Q: What surface of the target does this nanobody cover?

A: The target is RusA, a crossover junction endodeoxyribonuclease from Gammaproteobacteria. The nanobody covers several strands, a neighbouring helix and a loop near the C-terminus. All structures and binding changes here come from a computational model assessing predicted interfaces, not from measurement.

Q: These are the starting sequences, numbered sequentially along each chain rather than by an antibody scheme.

Target: MYRLVLPFPPSNNTYYRHVDNKVVLSKKGRLYKADVAKVLESYGYARLMIDKPVICRLELYRPDKKKKWDSDNYFKGVYDSLSHAGFWVDDHLVVESQARKMEPDGLGRVVVNVDYDMGNTF

Nanobody: QVQLVESGGGLVQAGGSLRLSCAASGSTSNIEIMGWYRQAPGKQRELVAVIILRVIGLYADSVEGRSTISSDNAKNTVYLQLSSLKPEDTAVYYCNAKVPKSPRSSEEYNYWGQGTQVTVSS

Here is the predicted structure of the unmutated complex.
């Protein structure tokens, strides 16, 4: 069981951008990836390299009061950043992904909960 | 079970700078987020800046580029440096700390300091 508090992620469309028919990491994406790496170092998880199946749950706190938004647009930036930070070997190990909209309180963030997949306990 | 004591407020001329300090005591090892909110007369309390796990600063748009949040982990103290102060920055500044109610809970305790007045004269 691992709990991480990260900055609110850019959406999939904001994490990357398109330049001359190429998909590249945006400035916001680069900054987010770097911030996640710093947080993982602080947790002591930067070289954890989880190599077993996991269940990943996101609790999304928007920084604003927007009412209409798709909770599933935020996995790519979080998972890519966690892979880069050395949290897990590869995000293909995530066998179940959940995103939950949380009541905004003025502070944009995502709480990431990661459990080993026990196969029959959930 | 967390006590927060702010200091560093006062009267300053427009264009000036202040450094606010928030010292945390008590059960501080589980604090995930610390930071600063402010409340001007007749307005709701609003976010100014927070630091996640004492490494990642997040800022409100109104102070971005003119503020820096940092921590001294040995002293359990968070600092907010405000520069290029404007009369609109006049408010009571409150320190806040967020502690999860349990390692797996999405619920959290919020601890608040008593507030420190910042007054920016024109």

In the nanobody's CDR2, Val55 rests on target Val39 and Ser42. Is valine 55 to phenylalanine predicted to be better, worse or the same for binding?

A: Worse, so the starting design remains the current lead. The mutant has no reliable modelled pose, leaving no contacts to interpret. A phenyl ring may be too bulky this close to the target's helix.

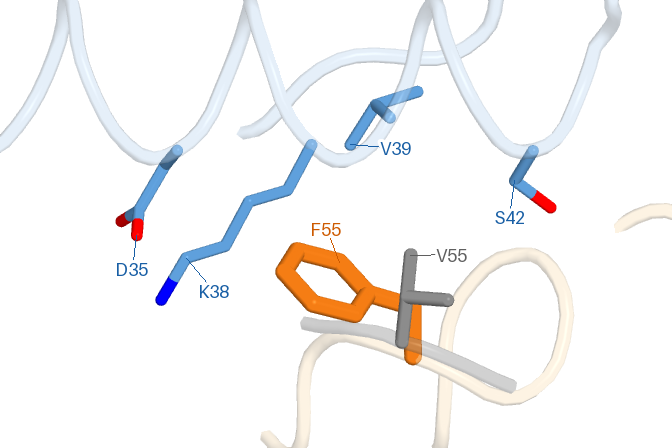
Valine 55 to phenylalanine beside Asp35, Lys38, Val39 and Ser42, with the old side chain gray, the new one orange and target residues blue. Dashes in these pictures mark polar contacts in a single prediction; some don't hold up in repeat predictions, and the text doesn't count them.

Q: The nanobody's Leu53, in CDR2, lies against target Tyr43, while Ser105, in CDR3, makes a backbone hydrogen bond to target Arg3. Is a mutant with leucine 53 to glycine and serine 105 to leucine worth pursuing?

A: Yes, it is predicted to bind far better and becomes the current lead. Gly53 makes a backbone hydrogen bond to target Ser42, Leu105 only grazes target Arg3 and Glu59, and the nanobody's Ile33 gains contact with target Arg109. Removing bulk at 53 may let CDR2 settle against the helix, though this mutant alone cannot separate the two mutations.

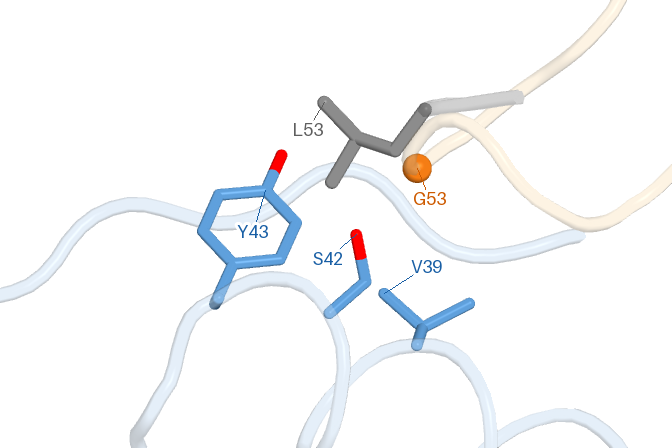
Leucine 53 to glycine, with target Val39, Ser42 and Tyr43.

Q: Gly53 now holds target Ser42 through its backbone. Does predicted binding survive glycine 53 to serine intact?

A: Yes, and it improves, making this the current lead. Ser53 keeps that bond, nestles against target Val39 and Tyr43, and hydrogen-bonds to Tyr43 and the backbone of target Val5. In CDR3, Ser106 gains a hydrogen bond to target Glu59. A small side chain probably fills space that glycine leaves empty between strand and helix.

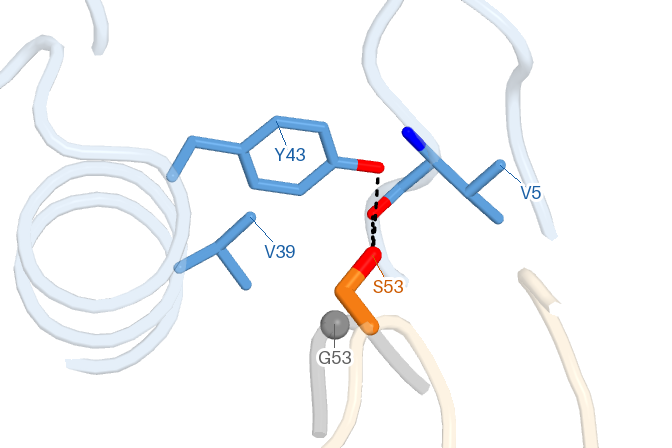
Glycine 53 to serine, with target Val5, Val39 and Tyr43.

Q: Ile52, in CDR2, sits against target Val5. What is your best estimate of whether isoleucine 52 to tyrosine strengthens, weakens or preserves binding?

A: It weakens binding greatly, by this estimate. Tyr52 touches target Val5, Pro7 and Arg109 and hydrogen-bonds to the backbone of target Gly108. However, the nanobody's Ser53 loses its bond to Val5 and its packing against Tyr43. The large ring probably disturbs how CDR2 sits, despite its wider reach.

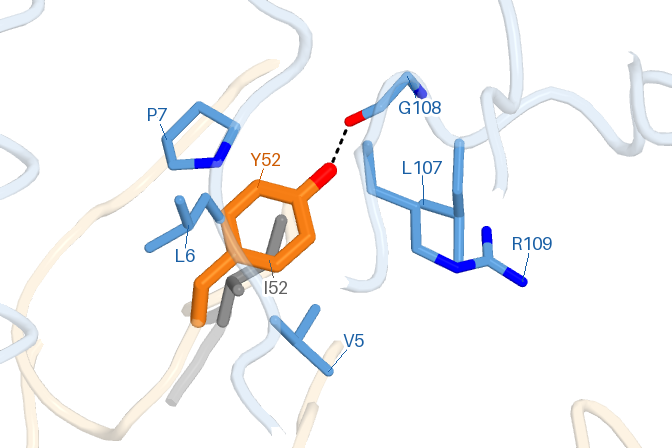
Isoleucine 52 to tyrosine, with target Val5, Pro7, Gly108 and Arg109.

Q: Ile33, in CDR1, touches target Val5, Leu107 and Arg109, and Ile52 also touches Val5. What is the predicted impact of isoleucine 33 to tyrosine together with isoleucine 52 to glutamate?

A: Binding strength decreases sharply, and no trustworthy pose emerges. A bulky ring and a negative charge may both be poor partners for this largely nonpolar patch, but their shares of the loss are unknown.

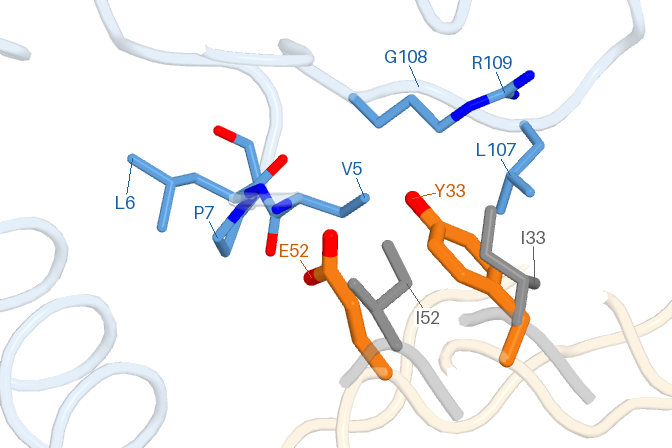
Isoleucine 33 to tyrosine and isoleucine 52 to glutamate, near target Val5, Leu107 and Arg109.

Q: The nanobody's Ser53 hydrogen-bonds to target Val5, Ser42 and Tyr43 and packs against Val39 and Tyr43. Is serine 53 to alanine expected to bind less or more avidly than the current lead?

A: About equally avidly, so serine stays. Ala53 retains the packing and the backbone bond to Ser42 but lacks the hydroxyl's hydrogen bonds. This suggests that a small, snug side chain matters more here than those bonds do.

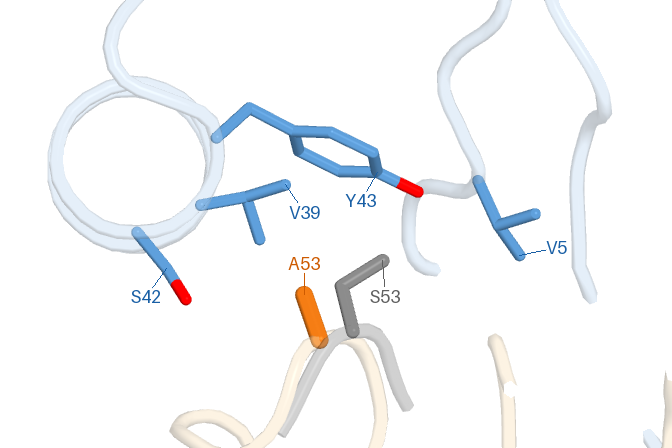
Serine 53 to alanine, with target Val5, Val39, Ser42 and Tyr43.

Q: Leu105, in CDR3, only brushes target Arg3. Is leucine 105 to serine predicted to be better, worse or the same?

A: Better, and it becomes the current lead. Restoring serine brings back the backbone hydrogen bond to Arg3, perhaps by letting the loop adopt a more suitable shape. It also suggests that the earlier double mutant owes its gain to position 53.

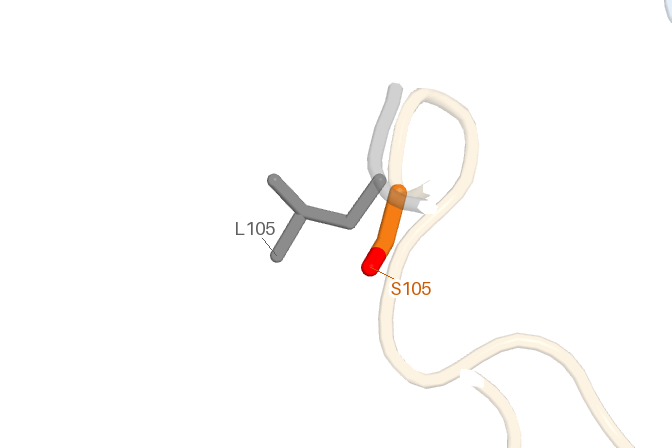
Leucine 105 to serine, with no target residue close enough to be drawn.

Q: The nanobody's Ile52 contacts target Val5, and Pro103, in CDR3, skims target Met1, Arg3 and Asn113. Is isoleucine 52 to tyrosine with proline 103 to leucine worth pursuing?

A: No, it is predicted to bind far worse. Tyr52 again reaches Pro7, Gly108 and Arg109 on the target. Leu103 lies against Met1 and Arg3 and makes a backbone hydrogen bond to Arg3, while the nanobody's Ser106 loses its bond to target Glu59. Tyrosine is the likely cause, since it is very costly on its own.

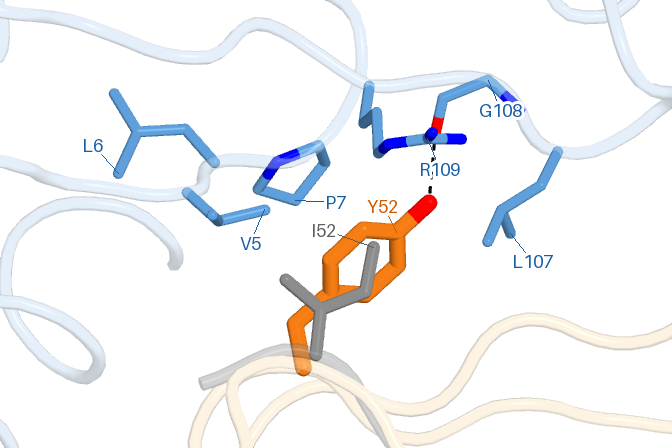
Isoleucine 52 to tyrosine in this double mutant, with target Val5, Pro7, Gly108 and Arg109.

Q: Ile56, in CDR2, lies against target Pro7, Asp35, Lys38 and Val39. Does predicted binding survive isoleucine 56 to histidine intact?

A: Yes, essentially intact, and the current lead stays. His56 keeps only the Pro7 contact. Elsewhere, the nanobody's Leu47 and Lys98 pick up target Leu107, which may compensate. Isoleucine's contacts with the helix appear dispensable.

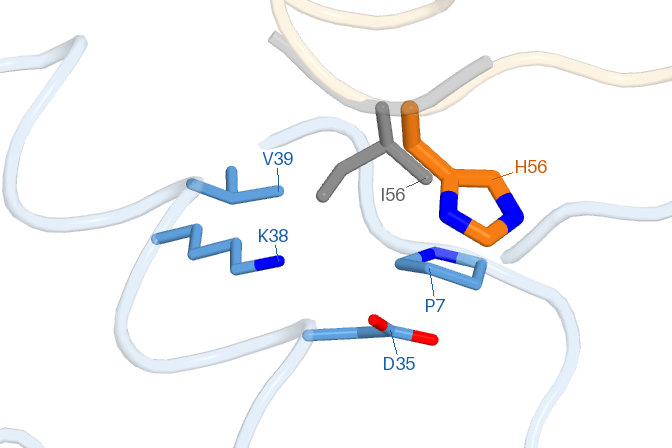
Isoleucine 56 to histidine, with target Pro7, Asp35, Lys38 and Val39.

Q: In the current lead, Ile52 meets target Val5, and Ile56 spans target Pro7 and the helix. By your best estimate, does isoleucine 52 to glycine with isoleucine 56 to valine strengthen, weaken or preserve binding?

A: It weakens binding severely, by this estimate, and no dependable pose is found. Glycine removes the side chain that covers Val5 and may loosen the loop. That seems likelier to matter than trimming position 56, but neither mutation is tested alone.

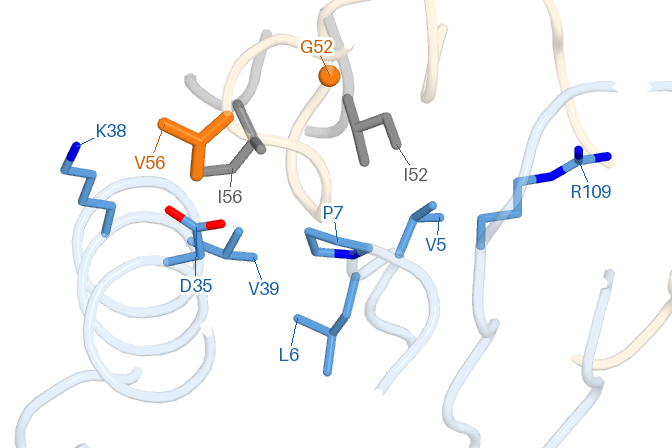
Isoleucine 52 to glycine and isoleucine 56 to valine, laid onto the earlier design's pose near target Val5, Pro7 and Val39.

Q: In CDR3, Pro100 rests on target Arg3, and Pro103 lightly touches target Met1, Arg3 and Asn113. What is the predicted impact of proline 100 to glutamine with proline 103 to phenylalanine?

A: Binding strength decreases. Gln100 still contacts Arg3, and Phe103 meets Met1. The nanobody's Lys98 gains a salt bridge to target Asp105, but its Arg104 loses one to target Asp115 and its Ser106 lets go of target Glu59. Prolines restrict the backbone, so replacing both may shift the loop.

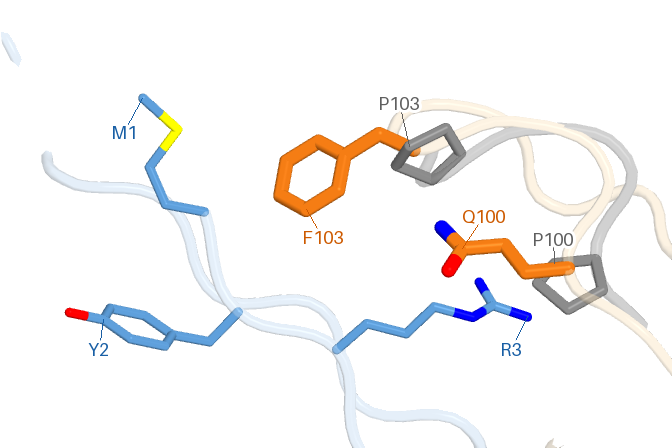
Proline 100 to glutamine and proline 103 to phenylalanine, with target Met1, Tyr2 and Arg3.

Q: The nanobody's Ile33 touches target Val5, Leu107 and Arg109. Is isoleucine 33 to tyrosine alone expected to bind less or more avidly than the current lead?

A: Far less avidly. Tyr33 keeps only Leu107, and the nanobody's Ser106 loses its bond to target Glu59. The ring probably cannot fit where isoleucine does. This mutation could by itself account for the loss in its earlier pairing with glutamate at 52.

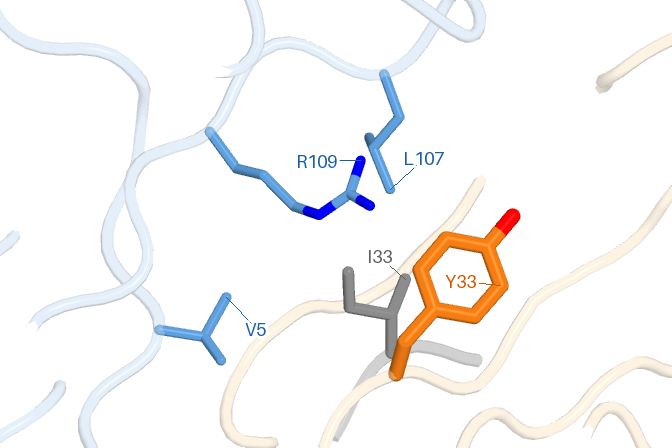
Isoleucine 33 to tyrosine, with target Val5, Leu107 and Arg109.

Q: With Ile33 still against those same target residues, is isoleucine 33 to leucine predicted to be better, worse or the same?

A: Worse. Leu33 keeps only Arg109, giving up Val5 and Leu107. Leucine matches isoleucine in size and nonpolar character but branches farther from the backbone, so shape appears to matter here.

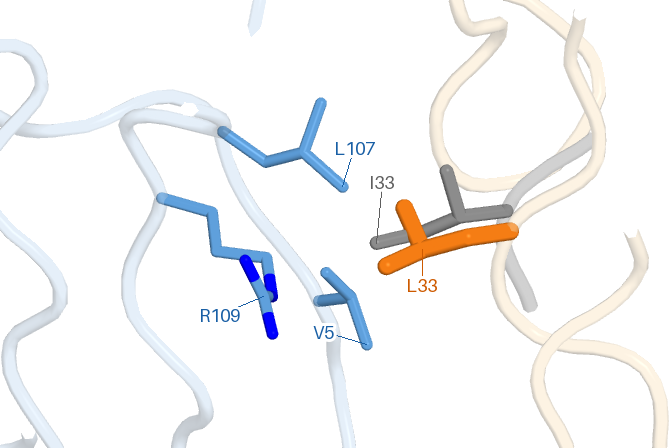
Isoleucine 33 to leucine, with target Val5, Leu107 and Arg109.

Q: In CDR2, Ile52 sits on target Val5, and Leu58 just grazes target Leu107 and Gly108. Is isoleucine 52 to tyrosine with leucine 58 to glutamine worth pursuing?

A: No, predicted binding is far worse. Tyr52 bonds to the Gly108 backbone and touches target Arg109 but leaves Val5. Gln58 makes only faint contact with target Pro7 and Gly108. Every mutant carrying Tyr52 fares poorly, which points to the tyrosine again.

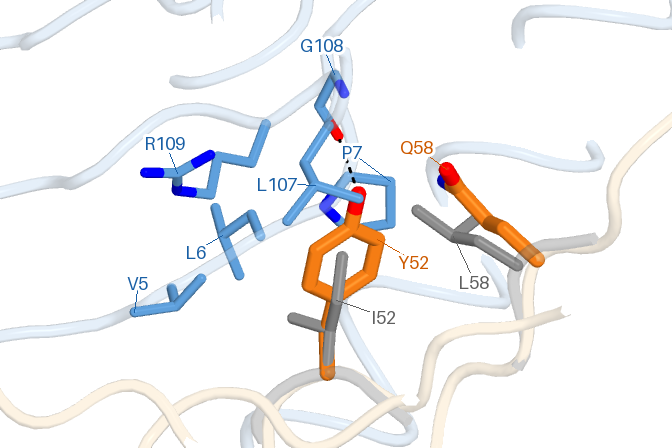
Isoleucine 52 to tyrosine and leucine 58 to glutamine, near target Val5, Pro7, Leu107 and Gly108.

Q: In CDR3, Ser105 makes a backbone hydrogen bond to target Arg3, and Ser106 hydrogen-bonds to target Glu59. Does predicted binding survive serine 105 to aspartate with serine 106 to aspartate intact?

A: No, it weakens. Asp105 scarcely reaches Arg3. Asp106 forms a salt bridge with target Arg100 and contacts target Met102, but both original hydrogen bonds are gone. Repulsion from Glu59 may contribute, though the mutations' effects cannot be separated.

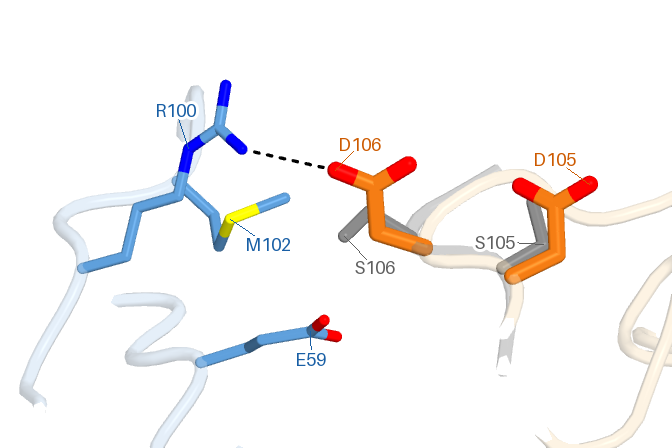
Serine 105 to aspartate and serine 106 to aspartate, with target Glu59, Arg100 and Met102.

Q: Which design is best overall?

A: The one obtained by restoring Ser105. Its only net mutation is leucine 53 to serine, yet it is predicted to bind far better than the starting design, with a confidently modelled interface.

Its sequence is: QVQLVESGGGLVQAGGSLRLSCAASGSTSNIEIMGWYRQAPGKQRELVAVIISRVIGLYADSVEGRSTISSDNAKNTVYLQLSSLKPEDTAVYYCNAKVPKSPRSSEEYNYWGQGTQVTVSS

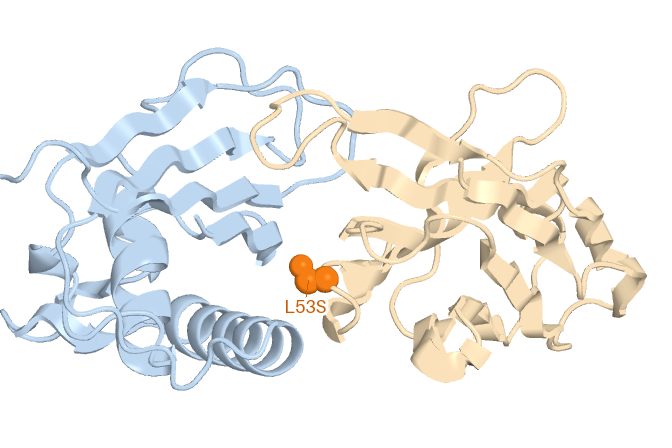
The final complex, with the target pale blue, the nanobody pale orange and the side chain that differs from the start as orange spheres.

Q: What does this target want from a binder?

A: The predictions favor a small residue at nanobody position 53, serine or alanine, tucked against target Val39 and Tyr43 with its backbone bonded to Ser42. They favor isoleucine at 33 and 52, covering the patch around target Val5, and valine over phenylalanine at 55. Position 56 tolerates histidine.

In CDR3, they favor keeping the prolines and Ser105 and Ser106, which bond to target Arg3 and Glu59. The best design also retains salt bridges from nanobody Glu32, Arg104 and Glu108 to target Arg3, Asp115 and Arg109, respectively, though no mutation tests them directly.

The predictions argue against aromatic rings at 33, 52 and 55, leucine at 33, 53 and 105, and paired aspartates at 105 and 106. On this surface, a close fit appears to count for more than extra contacts.